Designing a nanobody against a Streptomyces DUF7848 protein

The surface covered by the nanobody was made of two loop segments and parts of nearby strands on a DUF7848 domain-containing protein from an unclassified Streptomyces. It mixed acidic side chains with prolines and small residues such as alanine and threonine.

Target sequence: MPQRPSETGTGGKSRSYRFREFTLIPDDLPDAEPVTHALQCAVCEDQGDAKTDLAAAKAWAVRHLRSNPEHFTYRHIVQRPYRFQPGAWQ

Starting nanobody: QVQLQESGGGLVQPGGSLRLSCAASGDISRFLSMGWYRQSPGKQRELVATIKSNGKTTHVYSVKGRFTISRENAKNAWYLQMNSLKPEDTGVYYCHAMDGKFRKSWGQGTQVTVSS

Predicted structure:
Amino acid sequence: MPQRPSETGTGGKSRSYRFREFTLIPDDLPDAEPVTHALQCAVCEDQGDAKTDLAAAKAWAVRHLRSNPEHFTYRHIVQRPYRFQPGAWQ
Amino acid sequence: QVQLQESGGGLVQPGGSLRLSCAASGDISRFLSMGWYRQSPGKQRELVATIKSNGKTTHVYSVKGRFTISRENAKNAWYLQMNSLKPEDTGVYYCHAMDGKFRKSWGQGTQVTVSS
């Protein structure tokens, strides 16, 4: 999404407009959310809590199958944090 | 909804130490992350340190080597050990957590004042 250009003075009677480009990149800042994993039952859409470790996320599906012996299929949901990184003013 | 309560703040001289505690009303082994933020007068709240569910910690540069985050799952608590305190560490310290449904909780804050 383009950002509104800002007005900058260049002296005298001329005007120039500045704008920033943004790039959508993985968010690796110290306060970013972690990459997480969850399993969702494809039969009933019940879903386990998000975990930082895939093995922990899979444990929910094993328990779900034990309680629901005919629910064989699952979706692996991965959440990755992204942020816009501002570019140089142009 | 999990409740968080900070303790351990106070007045301390430069070079001194404090240990902050965050007590949670629920099982912290279910959190994706736990952390500490601080807010100095006239400034925005800023991250100090985090600990993730897999045990990985992050400390911001300004506190690295002086502050250490840790947790005790059995006590449903995490801590911030603050050593070599400086006047610029003065502020209100808030504990923060995010659970496995991405719901965020904040404590009410505890004052830390570092002055002679």

Both chains are numbered sequentially, without an antibody numbering scheme. All structures were computed, and each outcome came from comparing predicted interfaces rather than from measurement.

At the start, the nanobody's Arg30 (CDR1) and Lys101 (CDR3) formed salt bridges with target Asp49, and its Gly100 made a backbone hydrogen bond with target Ala50. CDR2 lay near target Pro34 and Thr52, and framework Leu47 rested against target Pro30 and Asp31. All mutations were in the nanobody, each variant being built on and compared with the template, the top-ranked design at that point.

1. Lys52Phe and Ser53Asp, both in CDR2, were predicted to be strongly beneficial. The phenylalanine kept the lysine's contact with target Pro34, a natural partner for an aromatic ring, and also reached target Thr52. The serine had already hydrogen-bonded to that threonine, but the aspartate fitted against it and engaged its backbone too. Either mutation could have driven the gain, and the pair became the template.

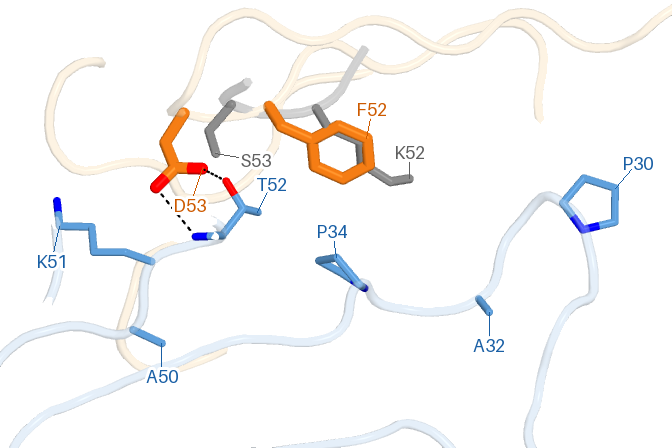
Lys52Phe and Ser53Asp near target Pro34, Lys51 and Thr52, with old side chains in gray, new ones in orange and target residues in blue. Dashes in these pictures mark polar contacts in a single prediction; the description keeps to bonds found in a majority of the models.

2. The variant with Phe52Asp and Phe102Leu ranked worse. The aspartate lost target Pro34 and only grazed target Thr52. In CDR3, Phe102 had spanned target Thr36, Ala50 and Gln79, whereas leucine reached just the alanine. Both smaller side chains covered less surface, a likely reason for the decline.

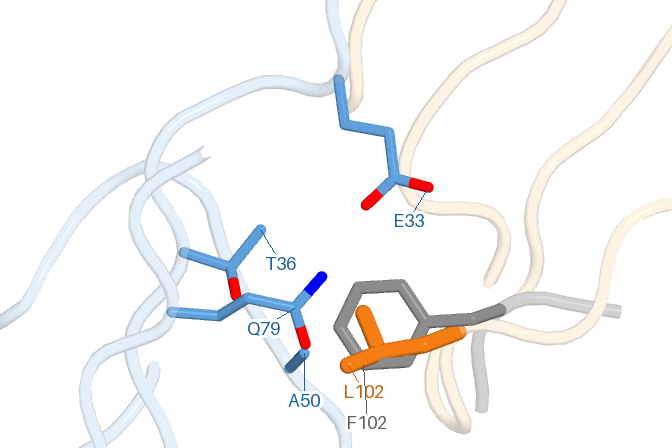
Phe102Leu beside target Thr36, Ala50 and Gln79.

3. Leu32Ser in CDR1 and Asn54Ser in CDR2 were together predicted to be deleterious. The leucine had lain against target Pro34, Thr36 and Lys51, and the asparagine had hydrogen-bonded to target Thr52 and Asp53. Both serines seemed too short to do much more than brush the surface, and new hydrogen bonds from neighbouring residues did not make up for them.

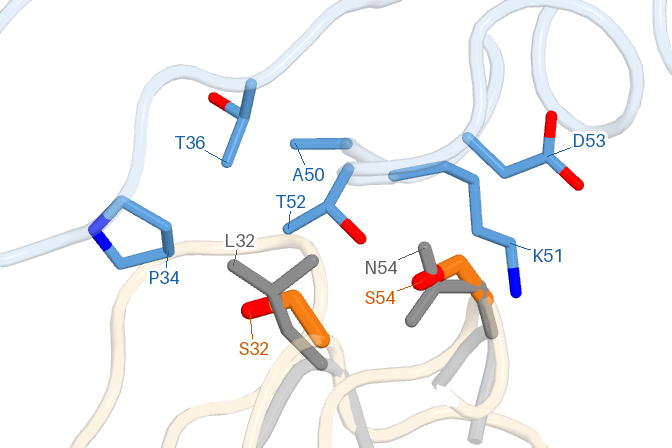
Leu32Ser and Asn54Ser near target Pro34, Thr36, Thr52 and Asp53.

4. With Met98Leu and Phe102His in CDR3, the design ranked better. Leucine sat against target Glu33 as methionine had. Histidine gave up the contact with target Ala50 but hydrogen-bonded to target Thr36 and Gln79, polar residues that phenylalanine could only lean on. That was a plausible source of the gain, although the nanobody's Tyr37 and Lys104 also picked up target Asp31 and Glu33, respectively. Both mutations were carried forward.

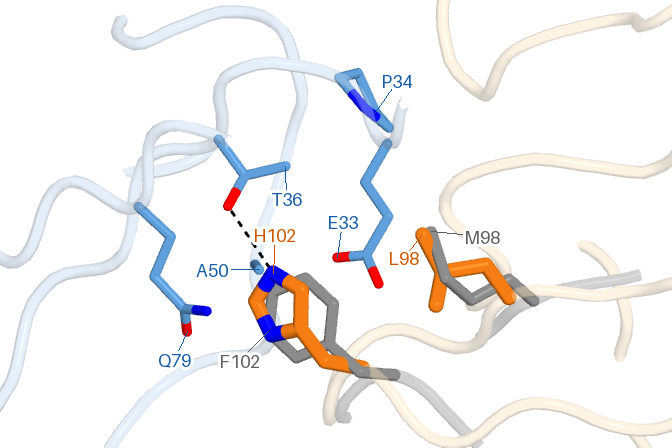
Met98Leu and Phe102His with target Glu33, Thr36 and Gln79.

5. Asn54Tyr combined with His102Gln ranked far worse. In the template, the asparagine had hydrogen-bonded to target Asp53, and the histidine to target Thr36 and Gln79. The variant could not be placed reliably on the target, so there were no new contacts to explain the result.

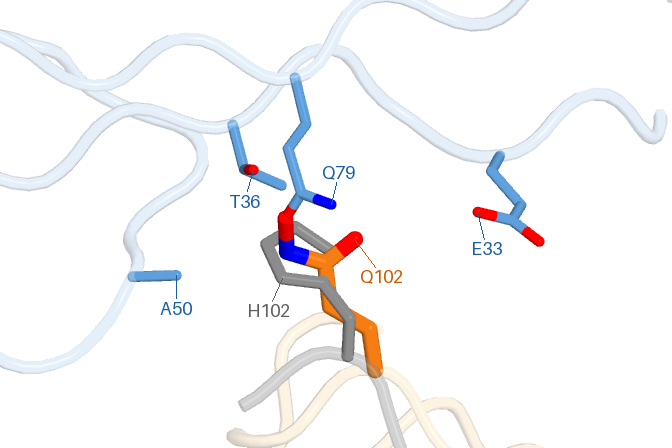
His102Gln with target Thr36, Ala50 and Gln79.

6. Arg30Ile and His102Ser were predicted to be strongly deleterious. Isoleucine could not replace the salt bridge to target Asp49 and found no lasting partner. Serine, probably too short for the histidine's hydrogen bonds, only skimmed target Gln79. The nanobody's contacts with target Glu33 disappeared as well.

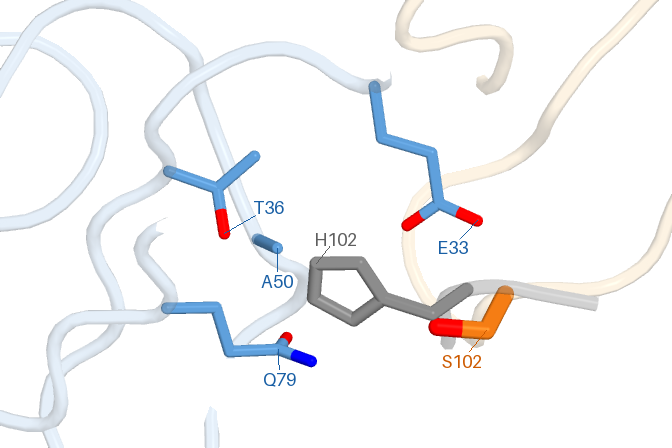
His102Ser near target Glu33, Thr36 and Gln79.

7. Introducing Leu32Glu and Gly100Leu gave a variant that ranked much worse. The glutamate left target Thr36 and Ala50 to hydrogen-bond with target Thr52, while Leu100 lost the glycine's backbone bond to target Ala50. The nanobody settled in a different position, exchanging its Arg30 salt bridge with target Asp49 for one between its Lys56 and target Asp53. The new polar contacts apparently did not compensate for the old arrangement.

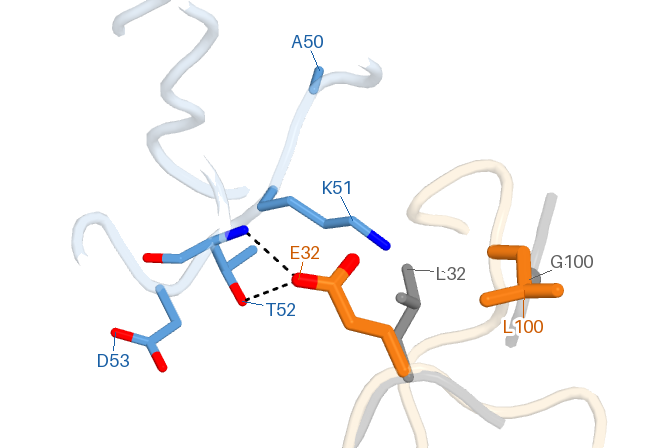
Leu32Glu and Gly100Leu near target Ala50, Lys51, Thr52 and Asp53, with the old binder laid onto the new pose.

8. The predicted effect of Ser29Gly with Leu98Phe was strongly deleterious. The serine, in CDR1, had made only a glancing contact with target Lys51, and glycine made no consistent one. Phenylalanine kept target Glu33 and added target Pro34, but both salt bridges to target Asp49 and the backbone bond from the nanobody's Gly100 were lost. The larger ring may have displaced CDR3, or the glycine may have loosened CDR1.

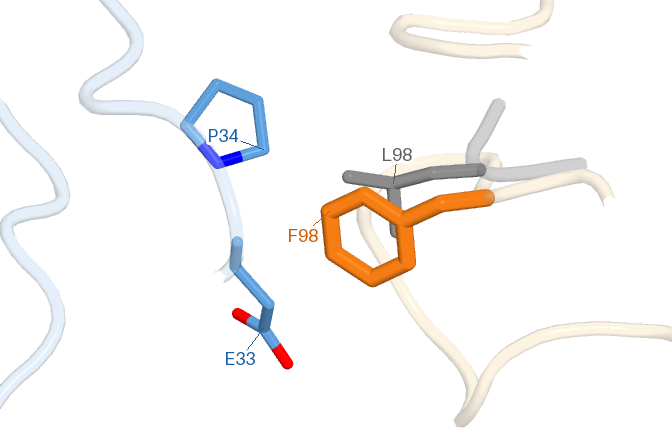
Leu98Phe beside target Glu33 and Pro34.

9. Phe52Ala paired with Asp53Thr ranked far below the template. Alanine no longer reached target Pro34, and threonine did not reproduce the aspartate's hydrogen bonds to target Thr52. The nanobody's Asn54 also let go of target Asp53, so CDR2 seemed to have lost most of its hold.

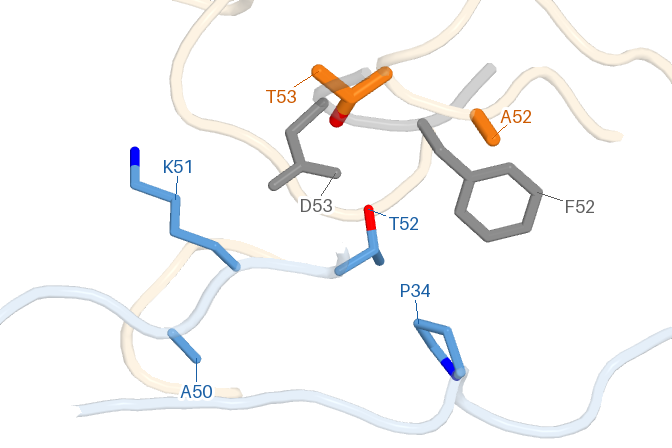
Phe52Ala and Asp53Thr near target Pro34 and Thr52.

10. Arg30Tyr together with Leu98Phe was predicted to be highly deleterious. These replaced the arginine that paired with target Asp49 and the leucine that met target Glu33. No dependable arrangement of the complex emerged, leaving the lost charge and the added bulk as possible but unconfirmed causes.

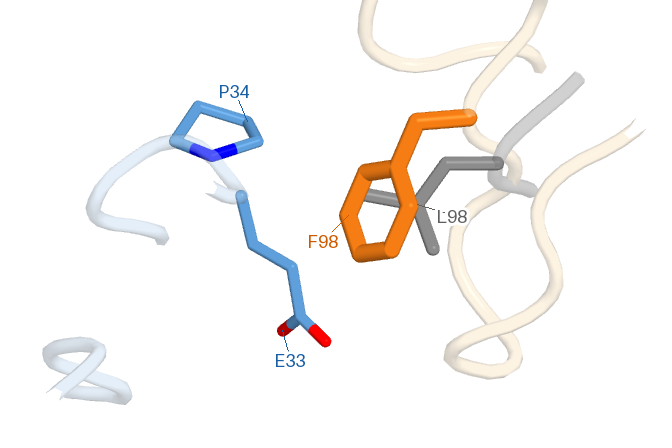
Leu98Phe with target Glu33 and Pro34.

11. The variant carrying Gly100Lys and His102Phe ranked much worse. The lysine formed its own salt bridge with target Asp49, but those from the nanobody's Arg30 and Lys101 vanished, as did the backbone bond to target Ala50. The extra charge thus appeared to compete with existing partners. Phenylalanine still touched target Thr36 and Gln79, but could not hydrogen-bond to them.

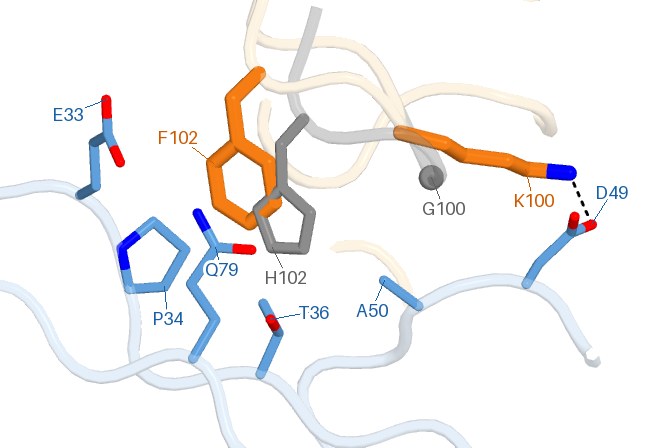
Gly100Lys and His102Phe with target Thr36, Asp49, Ala50 and Gln79.

12. Asp53Asn and Leu98Tyr together ranked far worse. The first removed the charge from a side chain bonded to target Thr52, and the second put a large ring where leucine had met target Glu33. The predicted complex was too uncertain to interpret, although this was another poor result with an aromatic residue at nanobody position 98.

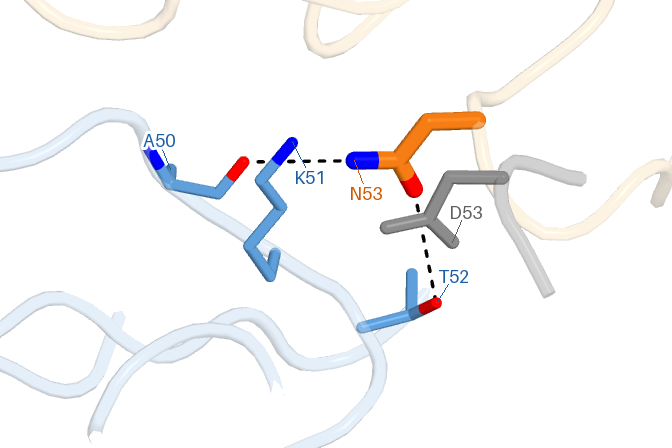
Asp53Asn near target Ala50, Lys51 and Thr52.

13. Leu32Ile and Lys101Arg were predicted to be beneficial. Isoleucine kept target Thr36 and Ala50 and traded target Lys51 for Pro34, a suitably nonpolar neighbour. Arginine preserved the salt bridge with target Asp49, and its broader guanidinium group allowed an added hydrogen bond to the backbone of target Gln47. Their separate contributions were unknown, and both entered the template.

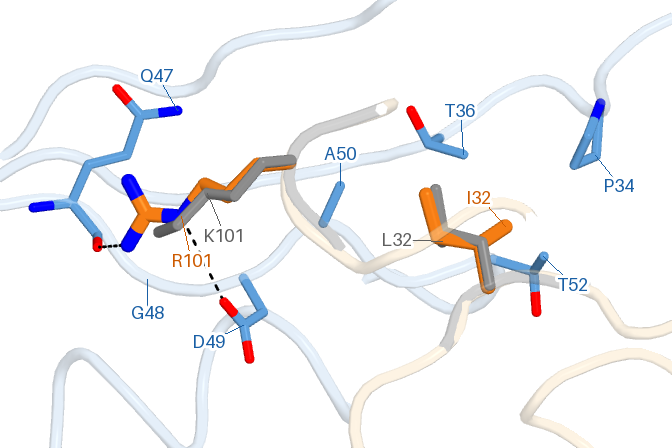
Leu32Ile and Lys101Arg with target Pro34, Thr36, Gln47, Asp49 and Ala50.

14. Ile32Ser with Gly100Trp ranked worse. Serine hydrogen-bonded to the backbone of target Ala50 but gave up the isoleucine's packing against target Pro34, Thr36 and Ala50. Tryptophan retained the glycine's backbone bond and lay against target Asp49, so a side chain here did not necessarily break that bond. The lost packing was a reasonable suspect, though the tryptophan could not be cleared.

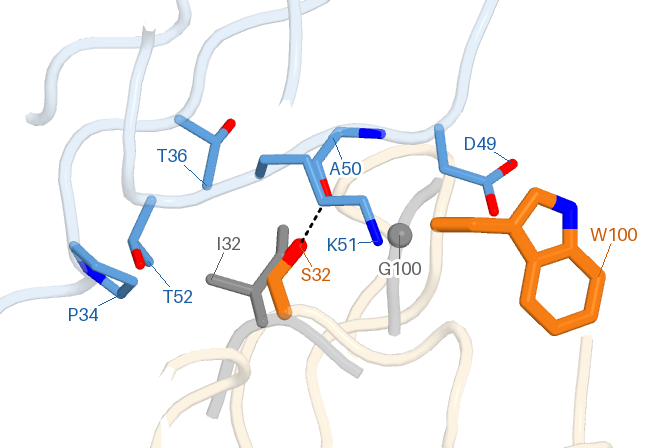
Ile32Ser and Gly100Trp near target Pro34, Thr36, Asp49 and Ala50.

15. The combination of Asp53Glu and Gly100Gln was predicted to be deleterious. Glutamate maintained the hydrogen bonds to target Thr52 and extended to the backbone of target Asp53. Glutamine still bonded to the backbone of target Ala50 and also pressed against target Asp49. However, the nanobody's Arg101 lost both target Asp49 and Gln47, perhaps because the glutamine crowded it.

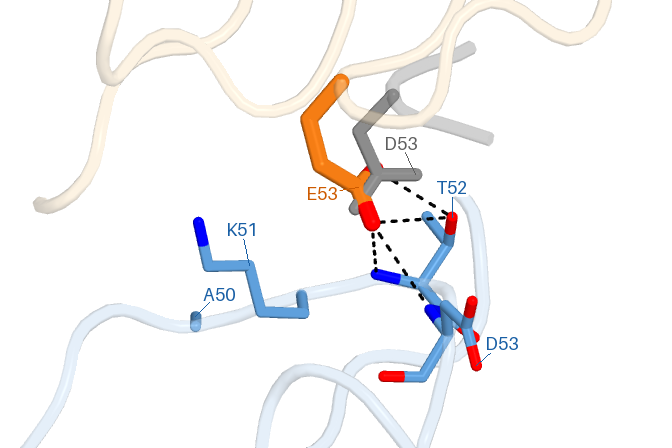
Asp53Glu beside target Lys51, Thr52 and Asp53.

16. Ile32Leu and His102Phe, both returns to starting residues, ranked worse. Leucine touched target Lys51 in place of Pro34. Phenylalanine covered target Thr36, Ala50 and Gln79 without the histidine's hydrogen bonds, and the nanobody's Lys104 lost target Glu33. This supported keeping isoleucine and histidine as a pair, without showing which mattered more.

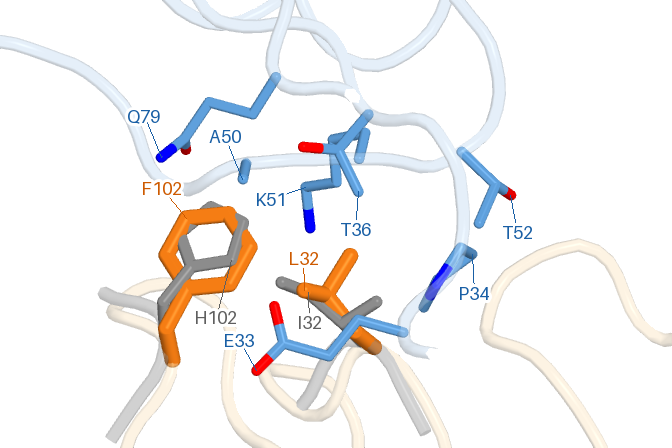
Ile32Leu and His102Phe with target Pro34, Thr36, Ala50 and Gln79.

The best design overall was variant 13, carrying Leu32Ile, Lys52Phe, Ser53Asp, Met98Leu, Lys101Arg and Phe102His. It ranked far better than the starting nanobody, and its interface was predicted with confidence.

Final nanobody: QVQLQESGGGLVQPGGSLRLSCAASGDISRFISMGWYRQSPGKQRELVATIFDNGKTTHVYSVKGRFTISRENAKNAWYLQMNSLKPEDTGVYYCHALDGRHRKSWGQGTQVTVSS

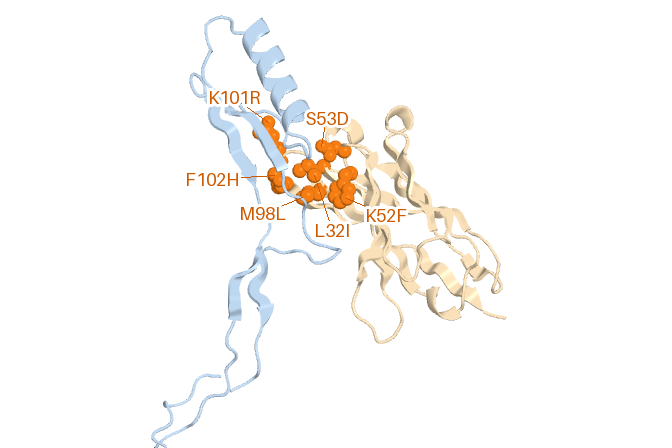
The whole final complex, with the target in pale blue, the nanobody in pale orange and the side chains that differ from the start as orange spheres.

Because mutations came in pairs, the preferences at single positions remained inferences. The predictions favored a nanobody that met target Asp49 with positive charges from Arg30 and Arg101, while its Gly100 lay backbone to backbone with target Ala50. They favored nonpolar Ile32 and Phe52 around target Pro34, and hydrogen-bonding side chains at the polar sites: Asp53 for target Thr52, Asn54 for target Asp53, and His102 for target Thr36 and Gln79. At target Glu33, they favored a moderately sized Leu98, with Lys104 supplying a salt bridge, while framework Tyr37 and Leu47 covered target Asp31.

The changes to avoid, as far as the predictions went, were small or charged residues at nanobody position 32, small ones at 52, aromatic rings at 98 and larger replacements for Gly100. Above all, they favored preserving the salt bridges to target Asp49, since every variant that lost one ranked worse, whatever contacts it gained elsewhere.